The target is an ABM domain-containing protein.

Target sequence: MSMMNCMRFRPKEGQTDRMFKALAEYIHEYPYDNCLHHGLIDLGTGEYAFFCVWETVDAFINVMNRDLKTSDLMREYVEPYDDGESFHSFSGPDIDLASYL

Starting minibinder sequence: SDIDISGESPEVQKIIRRILAFLERNPFSPTFISIAKRFLRKQLERGASAEKIKRHFVDFVHQFVGRSPKKVREELQ

A model of the two together, with the target as the first chain:
């Protein structure tokens, strides 16, 4: 049972490259072994989204149980949204659309 | 479906009970509740402290359903 998660954020002025570097260095140092795919999306608005596809729900849970996450390294380079949160995200198990055919 | 906390410290038992109450009183789907309980079981299996359980659960709720960490922390008080 696969699942996906997506986290959007925006860099502080002048901090985009440092923000990207923080994310890249985290993934290099703490690889996602059970991640089928991850990507960074340019949303075209000055925001970006980092998404992951997890082989299993447990693979996601294991990452969420880590003491250090991507957000911890990225937070200083990210401009908080108006609600005070640095990141907005959503996740869930994959719904198999083909089963509805 | 039940999380066994009988062998855990008083601090861990307290935070797990608060988390379960939070899950019960919010309109979360049965799927989310099931995954949240599995998440908590894994933390307990790893011997996480009450503080780590609370911190990681707050992050988990935020990442999964987008709830503000500040609001989740307030509800867990």

Every structure and effect on binding described here comes from computation rather than experiment.

## Mutant 1: F39Y, K42A

With F39Y and K42A in place, the binder is predicted to bind less well. In the parent sequence, binder Phe39 lies against target Ile61, Met64 and Asn65, while Lys42, also on binder helix 2, forms a salt bridge with target Asp58. Burying a hydroxyl or losing the charge pair could be responsible, but the mutant cannot be placed reliably.

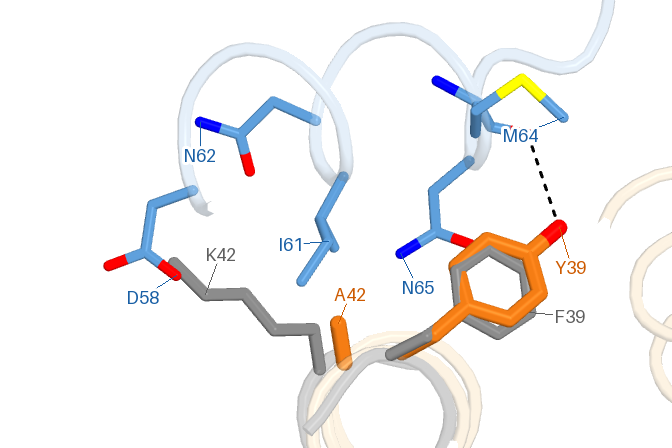
F39Y and K42A beside target Asp58, Ile61 and Met64, with old side chains gray, new ones orange and target residues blue. Dashes in these pictures mark polar contacts in a single prediction; the text goes by what most predictions agree on, which may be fewer bonds.

## Mutant 2: R46Q, V58P

R46Q with V58P appears inconsequential for predicted binding, and neither is kept. Binder Arg46 originally hydrogen-bonds to the backbone of target Asn65, whereas binder Val58 makes no lasting contact. Proline usually strains a helix, and the uncertain model does not explain its tolerance here.

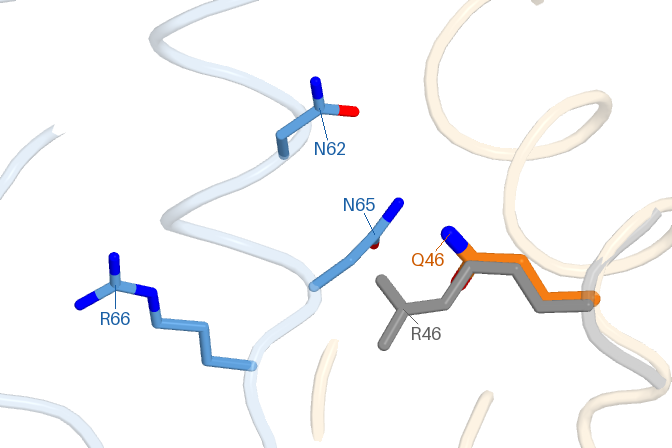
R46Q beside target Asn62, Asn65 and Arg66.

## Mutant 3: R38G, F60K

Following R38G and F60K, the target is expected to be bound more weakly than by the parent sequence. Glycine cannot keep binder Arg38's salt bridge to target Asp58, and lysine puts a charge where binder Phe60 meets the target's own Phe60. Either could be costly, though the new geometry is unresolved.

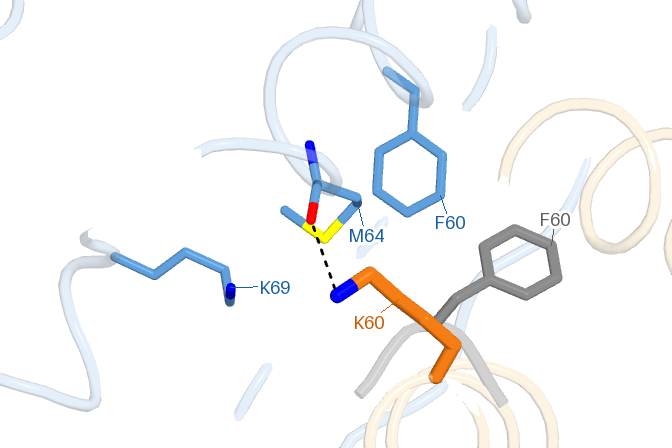
F60K beside target Phe60, Met64 and Lys69.

## Mutant 4: H56Y, S68K

If the binder takes on H56Y and S68K, its modelled engagement is roughly preserved. In the parent sequence, which stays, binder His56 rests on target Asn65 and binder Ser68 hydrogen-bonds to target Glu85. Neither side chain seems essential, although the replacements' contacts are uncertain.

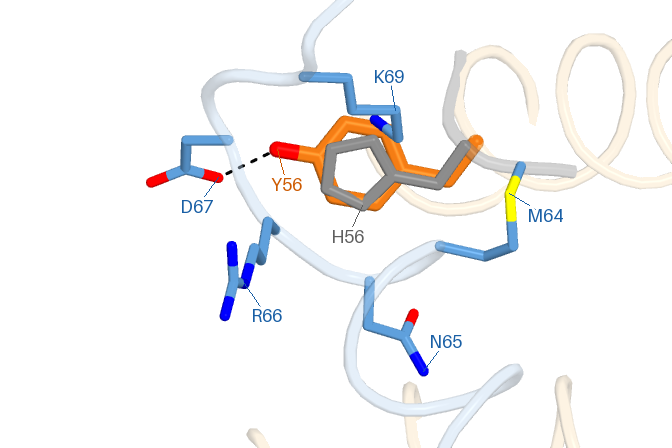
H56Y beside target Asn65, Asp67 and Lys69.

## Mutant 5: H56R, F64H

Once H56R and F64H are in the sequence, predicted affinity is lower. Binder Phe64 originally sits among target Met3, Phe60, Ser91, Gly92 and Pro93. A smaller, more polar histidine may cover this patch poorly, but there is no dependable structure, and the arginine may also contribute.

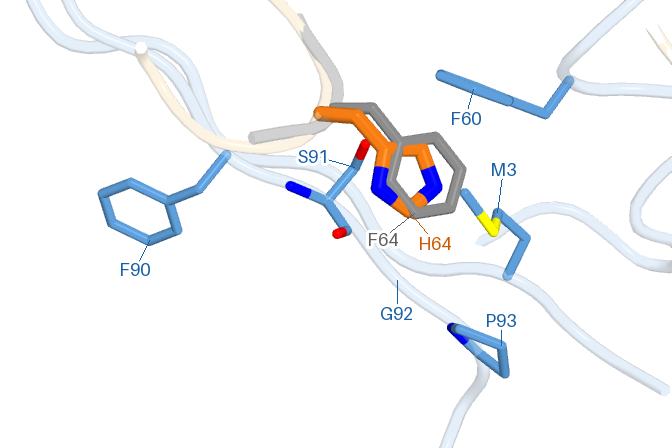
F64H beside target Met3, Phe60, Ser91 and Pro93.

## Mutant 6: R55H, Q63F

The R55H, Q63F mutant performs on par with the parent sequence in the calculation and is set aside. Binder Arg55 only grazes target Asp67, while binder Gln63 leans on target Met64 and bonds through its backbone to target Ser91. Phenylalanine could in principle do both jobs, though its placement is unknown.

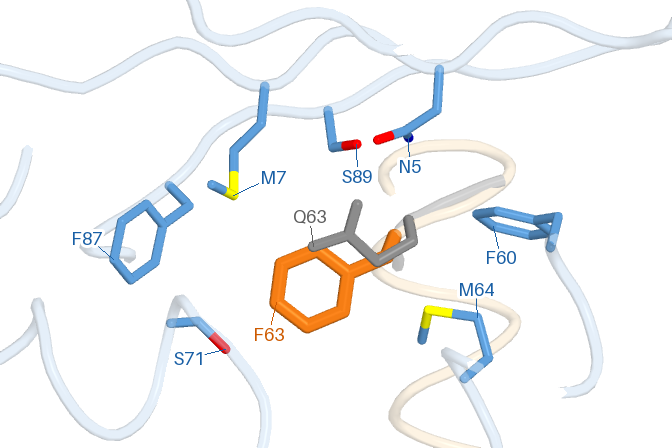
Q63F beside target Asn5, Met7, Met64 and Phe87.

## Mutant 7: H56E, Q63I

With H56E and Q63I in place, weaker binding is predicted. Glutamate brings a negative charge near target Asp67, and the β-branched isoleucine may fit against target Met64 less easily than glutamine does. Without a trustworthy model, both explanations are conjecture.

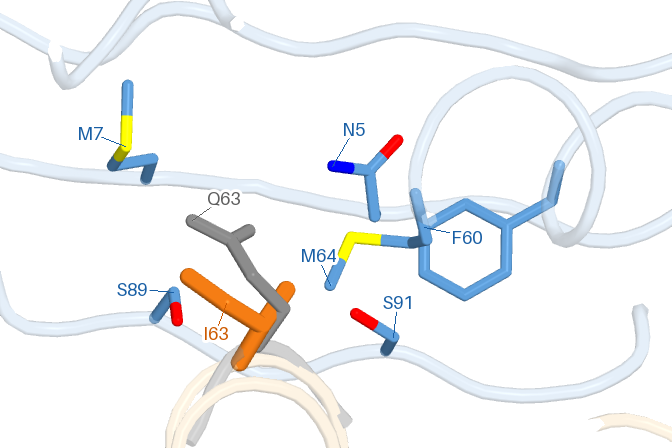
Q63I beside target Asn5, Met64 and Ser91.

## Mutant 8: Q43M, R55Y

Q43M with R55Y appears to make little difference to computed binding. Binder Met43, like the glutamine, only brushes target Asn65. Binder Tyr55 gains a hydrogen bond to target Asp72, and binder His56 gains one to target Lys69. These bonds may merely repay the cost of displacing water, and the parent sequence stands.

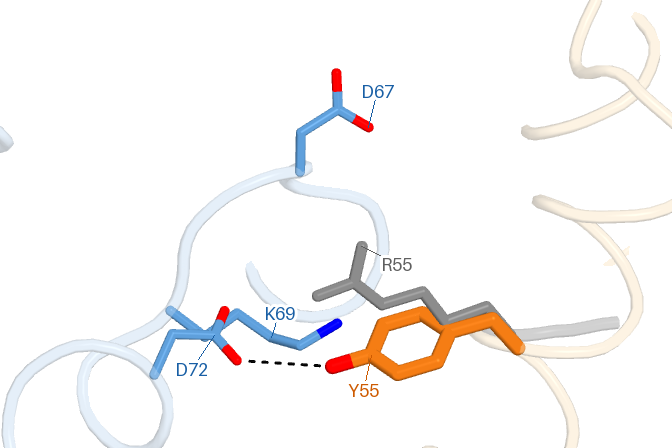
R55Y beside target Asp67, Lys69 and Asp72.

## Mutant 9: R46N, H62Q

Following R46N and H62Q, the target is predicted to be bound about as well as before, and neither is retained. The shorter binder Asn46 loses arginine's contact with target Asn65, suggesting that it is dispensable. Binder Gln62 reproduces histidine's hydrogen bond to the backbone of target Phe87.

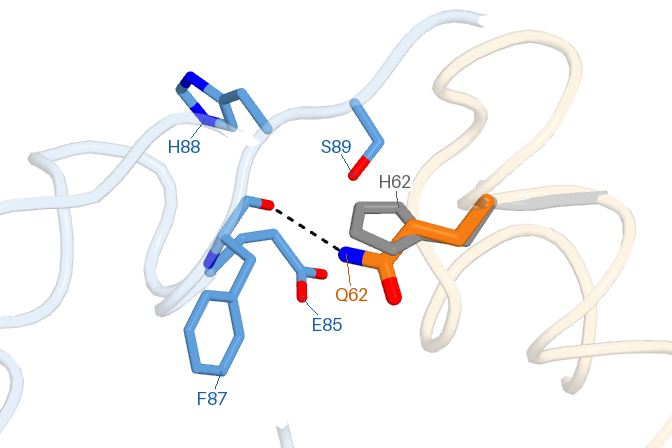
H62Q beside target Glu85, Phe87 and Ser89.

## Mutant 10: F39L, H56N

If the binder takes on F39L and H56N, its modelled engagement is enhanced, and this mutant becomes the parent sequence. Binder Leu39 keeps contact with target Ile61 and Asn65, gives up Met64, and adds a backbone hydrogen bond to Asn65. Where histidine simply rested on target Asn65, binder Asn56 also hydrogen-bonds to that residue's backbone and to target Lys69. Binder Gln43 now settles against target Asn65 too. Smaller side chains may let both helices seat more closely, though neither substitution can be credited alone.

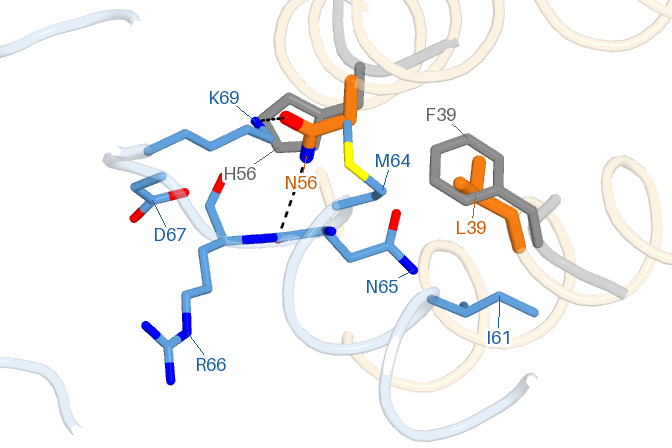
H56N and F39L beside target Ile61, Met64, Asn65 and Lys69.

## Mutant 11: K52Y, Q63I

Once K52Y and Q63I are introduced, expected affinity falls. No reliable arrangement emerges, but tyrosine cannot maintain binder Lys52's salt bridge with target Asp67. Isoleucine at binder position 63 again accompanies a decline, which casts suspicion on it without isolating its effect.

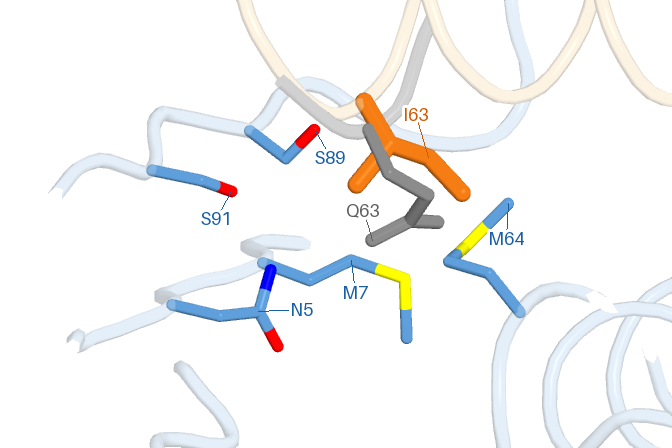
Q63I beside target Asn5, Met7, Met64 and Ser91.

## Mutant 12: Q43A, F64Y

The Q43A, F64Y mutant is predicted to perform far better than the parent sequence and replaces it. Binder Tyr64 keeps phenylalanine's contacts with target Met3, Ser91 and Gly92, including the main-chain hydrogen bond with Ser91. Binder Ala43 largely withdraws from target Asn65.

These local changes do not explain so large a gain. Elsewhere, however, binder Leu39 and Phe60 now reach target Met64, and binder Gln63 hydrogen-bonds to target Asn5, suggesting that the pair lets the wider interface settle.

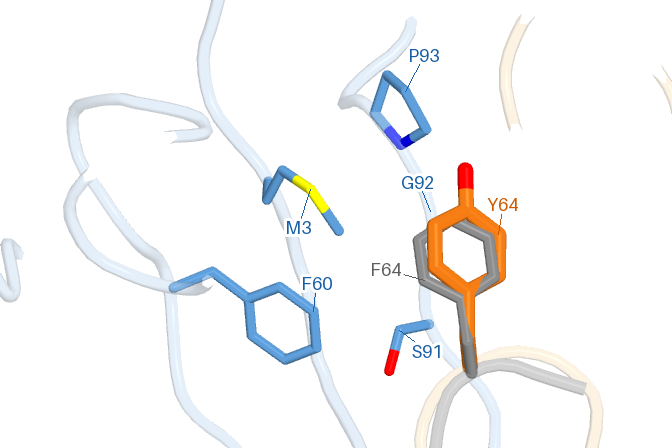
F64Y beside target Met3, Ser91 and Gly92.

## Mutant 13: L39Y, A43Q

With L39Y and A43Q in place, predicted binding is far worse. Binder Leu39 fits against target Ile61, Met64 and Asn65 in the parent sequence, whereas the mutant finds no well-defined position. Tyrosine may be too bulky or polar here, consistent with mutant 1, but restoring binder Gln43 could also undo the preceding gain.

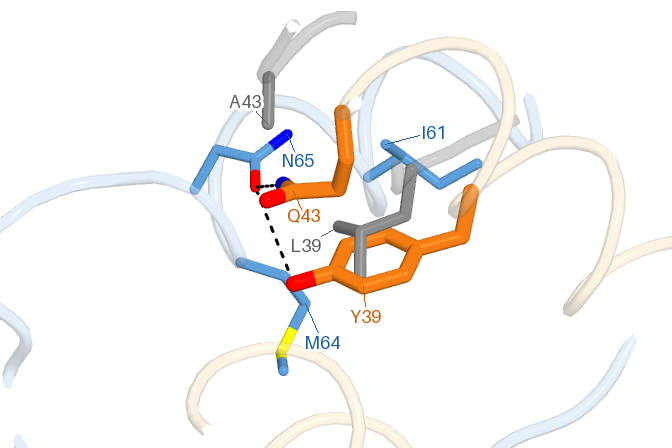
L39Y and A43Q beside target Ile61, Met64 and Asn65.

## Mutant 14: K42N, Q63E

K42N with Q63E appears neutral for modelled binding and is not carried forward. Binder Asn42 trades the salt bridge with target Asp58 for contact with Ile61 and a hydrogen bond to Asn65, and binder Glu63 preserves glutamine's contacts. Binder Leu39 and Phe60 lose touch with target Met64, perhaps offsetting any benefit.

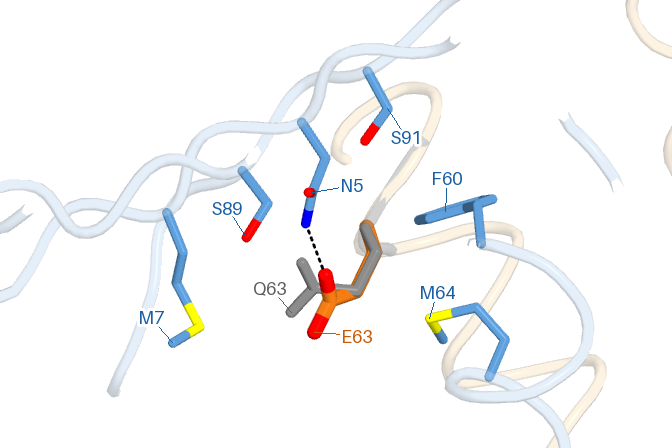
Q63E beside target Asn5, Met64 and Ser91.

## Mutant 15: K42Q, A48L

Following K42Q and A48L, the target is expected to be bound better, and both join the parent sequence. Binder Gln42 gives up the salt bridge to target Asp58 but lies against Ile61 and hydrogen-bonds to Asn65 as well as Asn62. In a binder loop, Leu48 reaches target Asn65, where alanine made no stable contact. Binder Arg38 shifts from target Ile61 to Val57.

Asparagine at position 42 makes the same contacts without a net gain. The advantage may therefore lie in the added leucine or the preserved packing around target Met64.

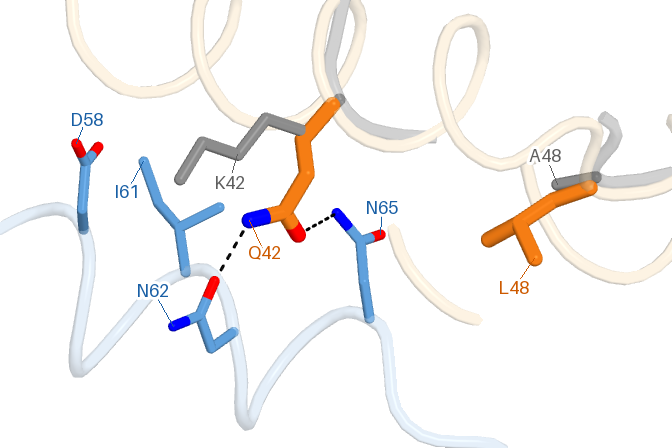
K42Q and A48L beside target Asp58, Ile61, Asn62 and Asn65.

## Mutant 16: H62N, Q63E

If the binder takes on H62N and Q63E, its predicted engagement is about the same, and the parent sequence remains. Binder Asn62 loses the hydrogen bond to the backbone of target Phe87, while binder Glu63 again mimics glutamine. A new main-chain bond between binder Gly66 and target Ser89 may compensate.

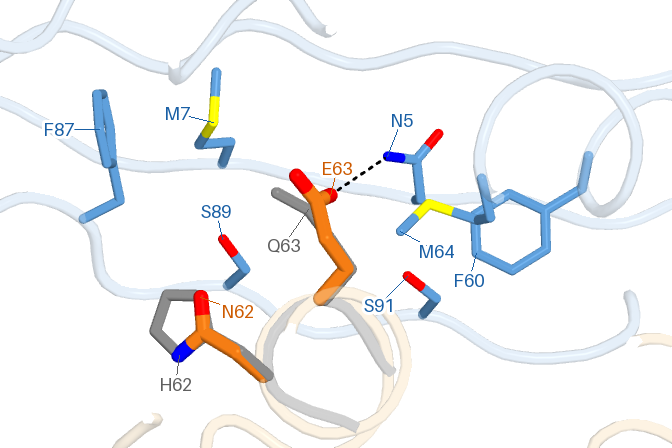
Q63E and H62N beside target Asn5, Phe87, Ser89 and Ser91.

## Mutant 17: A36S, H62N

Once A36S and H62N are in the sequence, computed affinity is essentially unchanged, and neither is adopted. Binder position 36 has no persistent target contact with either side chain. The bond to target Phe87 is lost again, now with no evident replacement, so it probably contributes little.

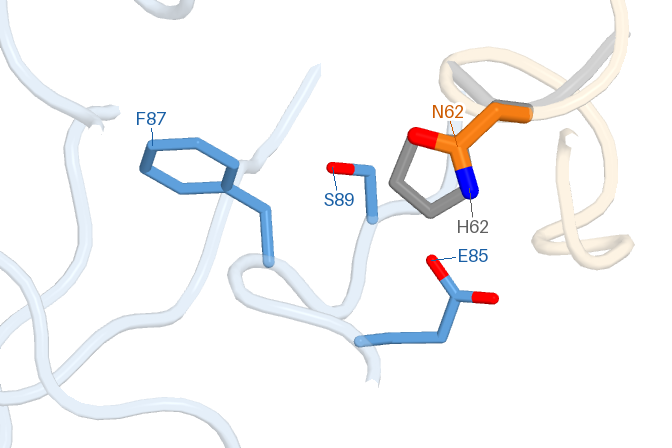
H62N beside target Glu85, Phe87 and Ser89.

## What the target favors

The best design is mutant 15, which carries F39L, K42Q, Q43A, A48L, H56N and F64Y and is predicted to bind far better than the starting sequence.

Final sequence: SDIDISGESPEVQKIIRRILAFLERNPFSPTFISIAKRLLRQALERGLSAEKIKRNFVDFVHQYVGRSPKKVREELQ

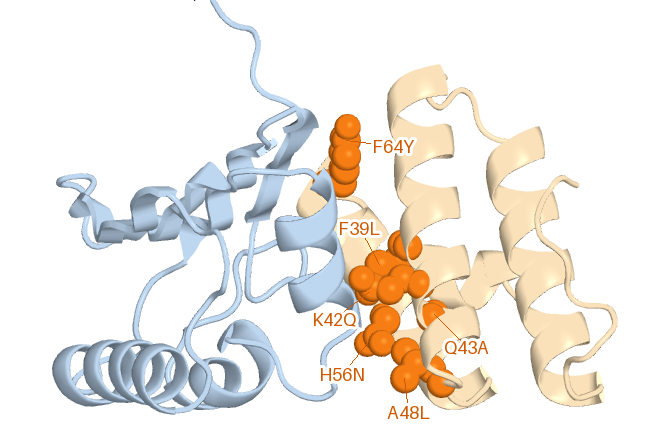
The final complex, with the target pale blue, the binder pale orange and side chains that differ from the start as orange spheres.

Along the target's helical face, the predictions favor nonpolar binder residues, with Ile35, Leu39 and Phe60 together covering target Val57, Phe60, Ile61 and Met64. Around target Asn65, they favor hydrogen-bonding amides at binder positions 42 and 56, a small residue at 43 and leucine at 48. Binder Arg38, Lys52, Arg55 and Asp59 pair with the opposite charges of target Asp58, Asp67, Asp72 and Lys69, respectively.

At the target's strands, the preferred arrangement is glutamine or glutamate at binder position 63 and tyrosine at 64, both bonding through the backbone to target Ser91. Binder positions 46, 55, 62 and 68 tolerate the replacements tried.

The predictions argue against tyrosine at binder position 39 and isoleucine at 63. More tentatively, they disfavor charged residues at 56 or 60, histidine at 64, and loss of the salt bridges at 38 and 52. Because substitutions are always tested in pairs, each single-position preference remains an inference.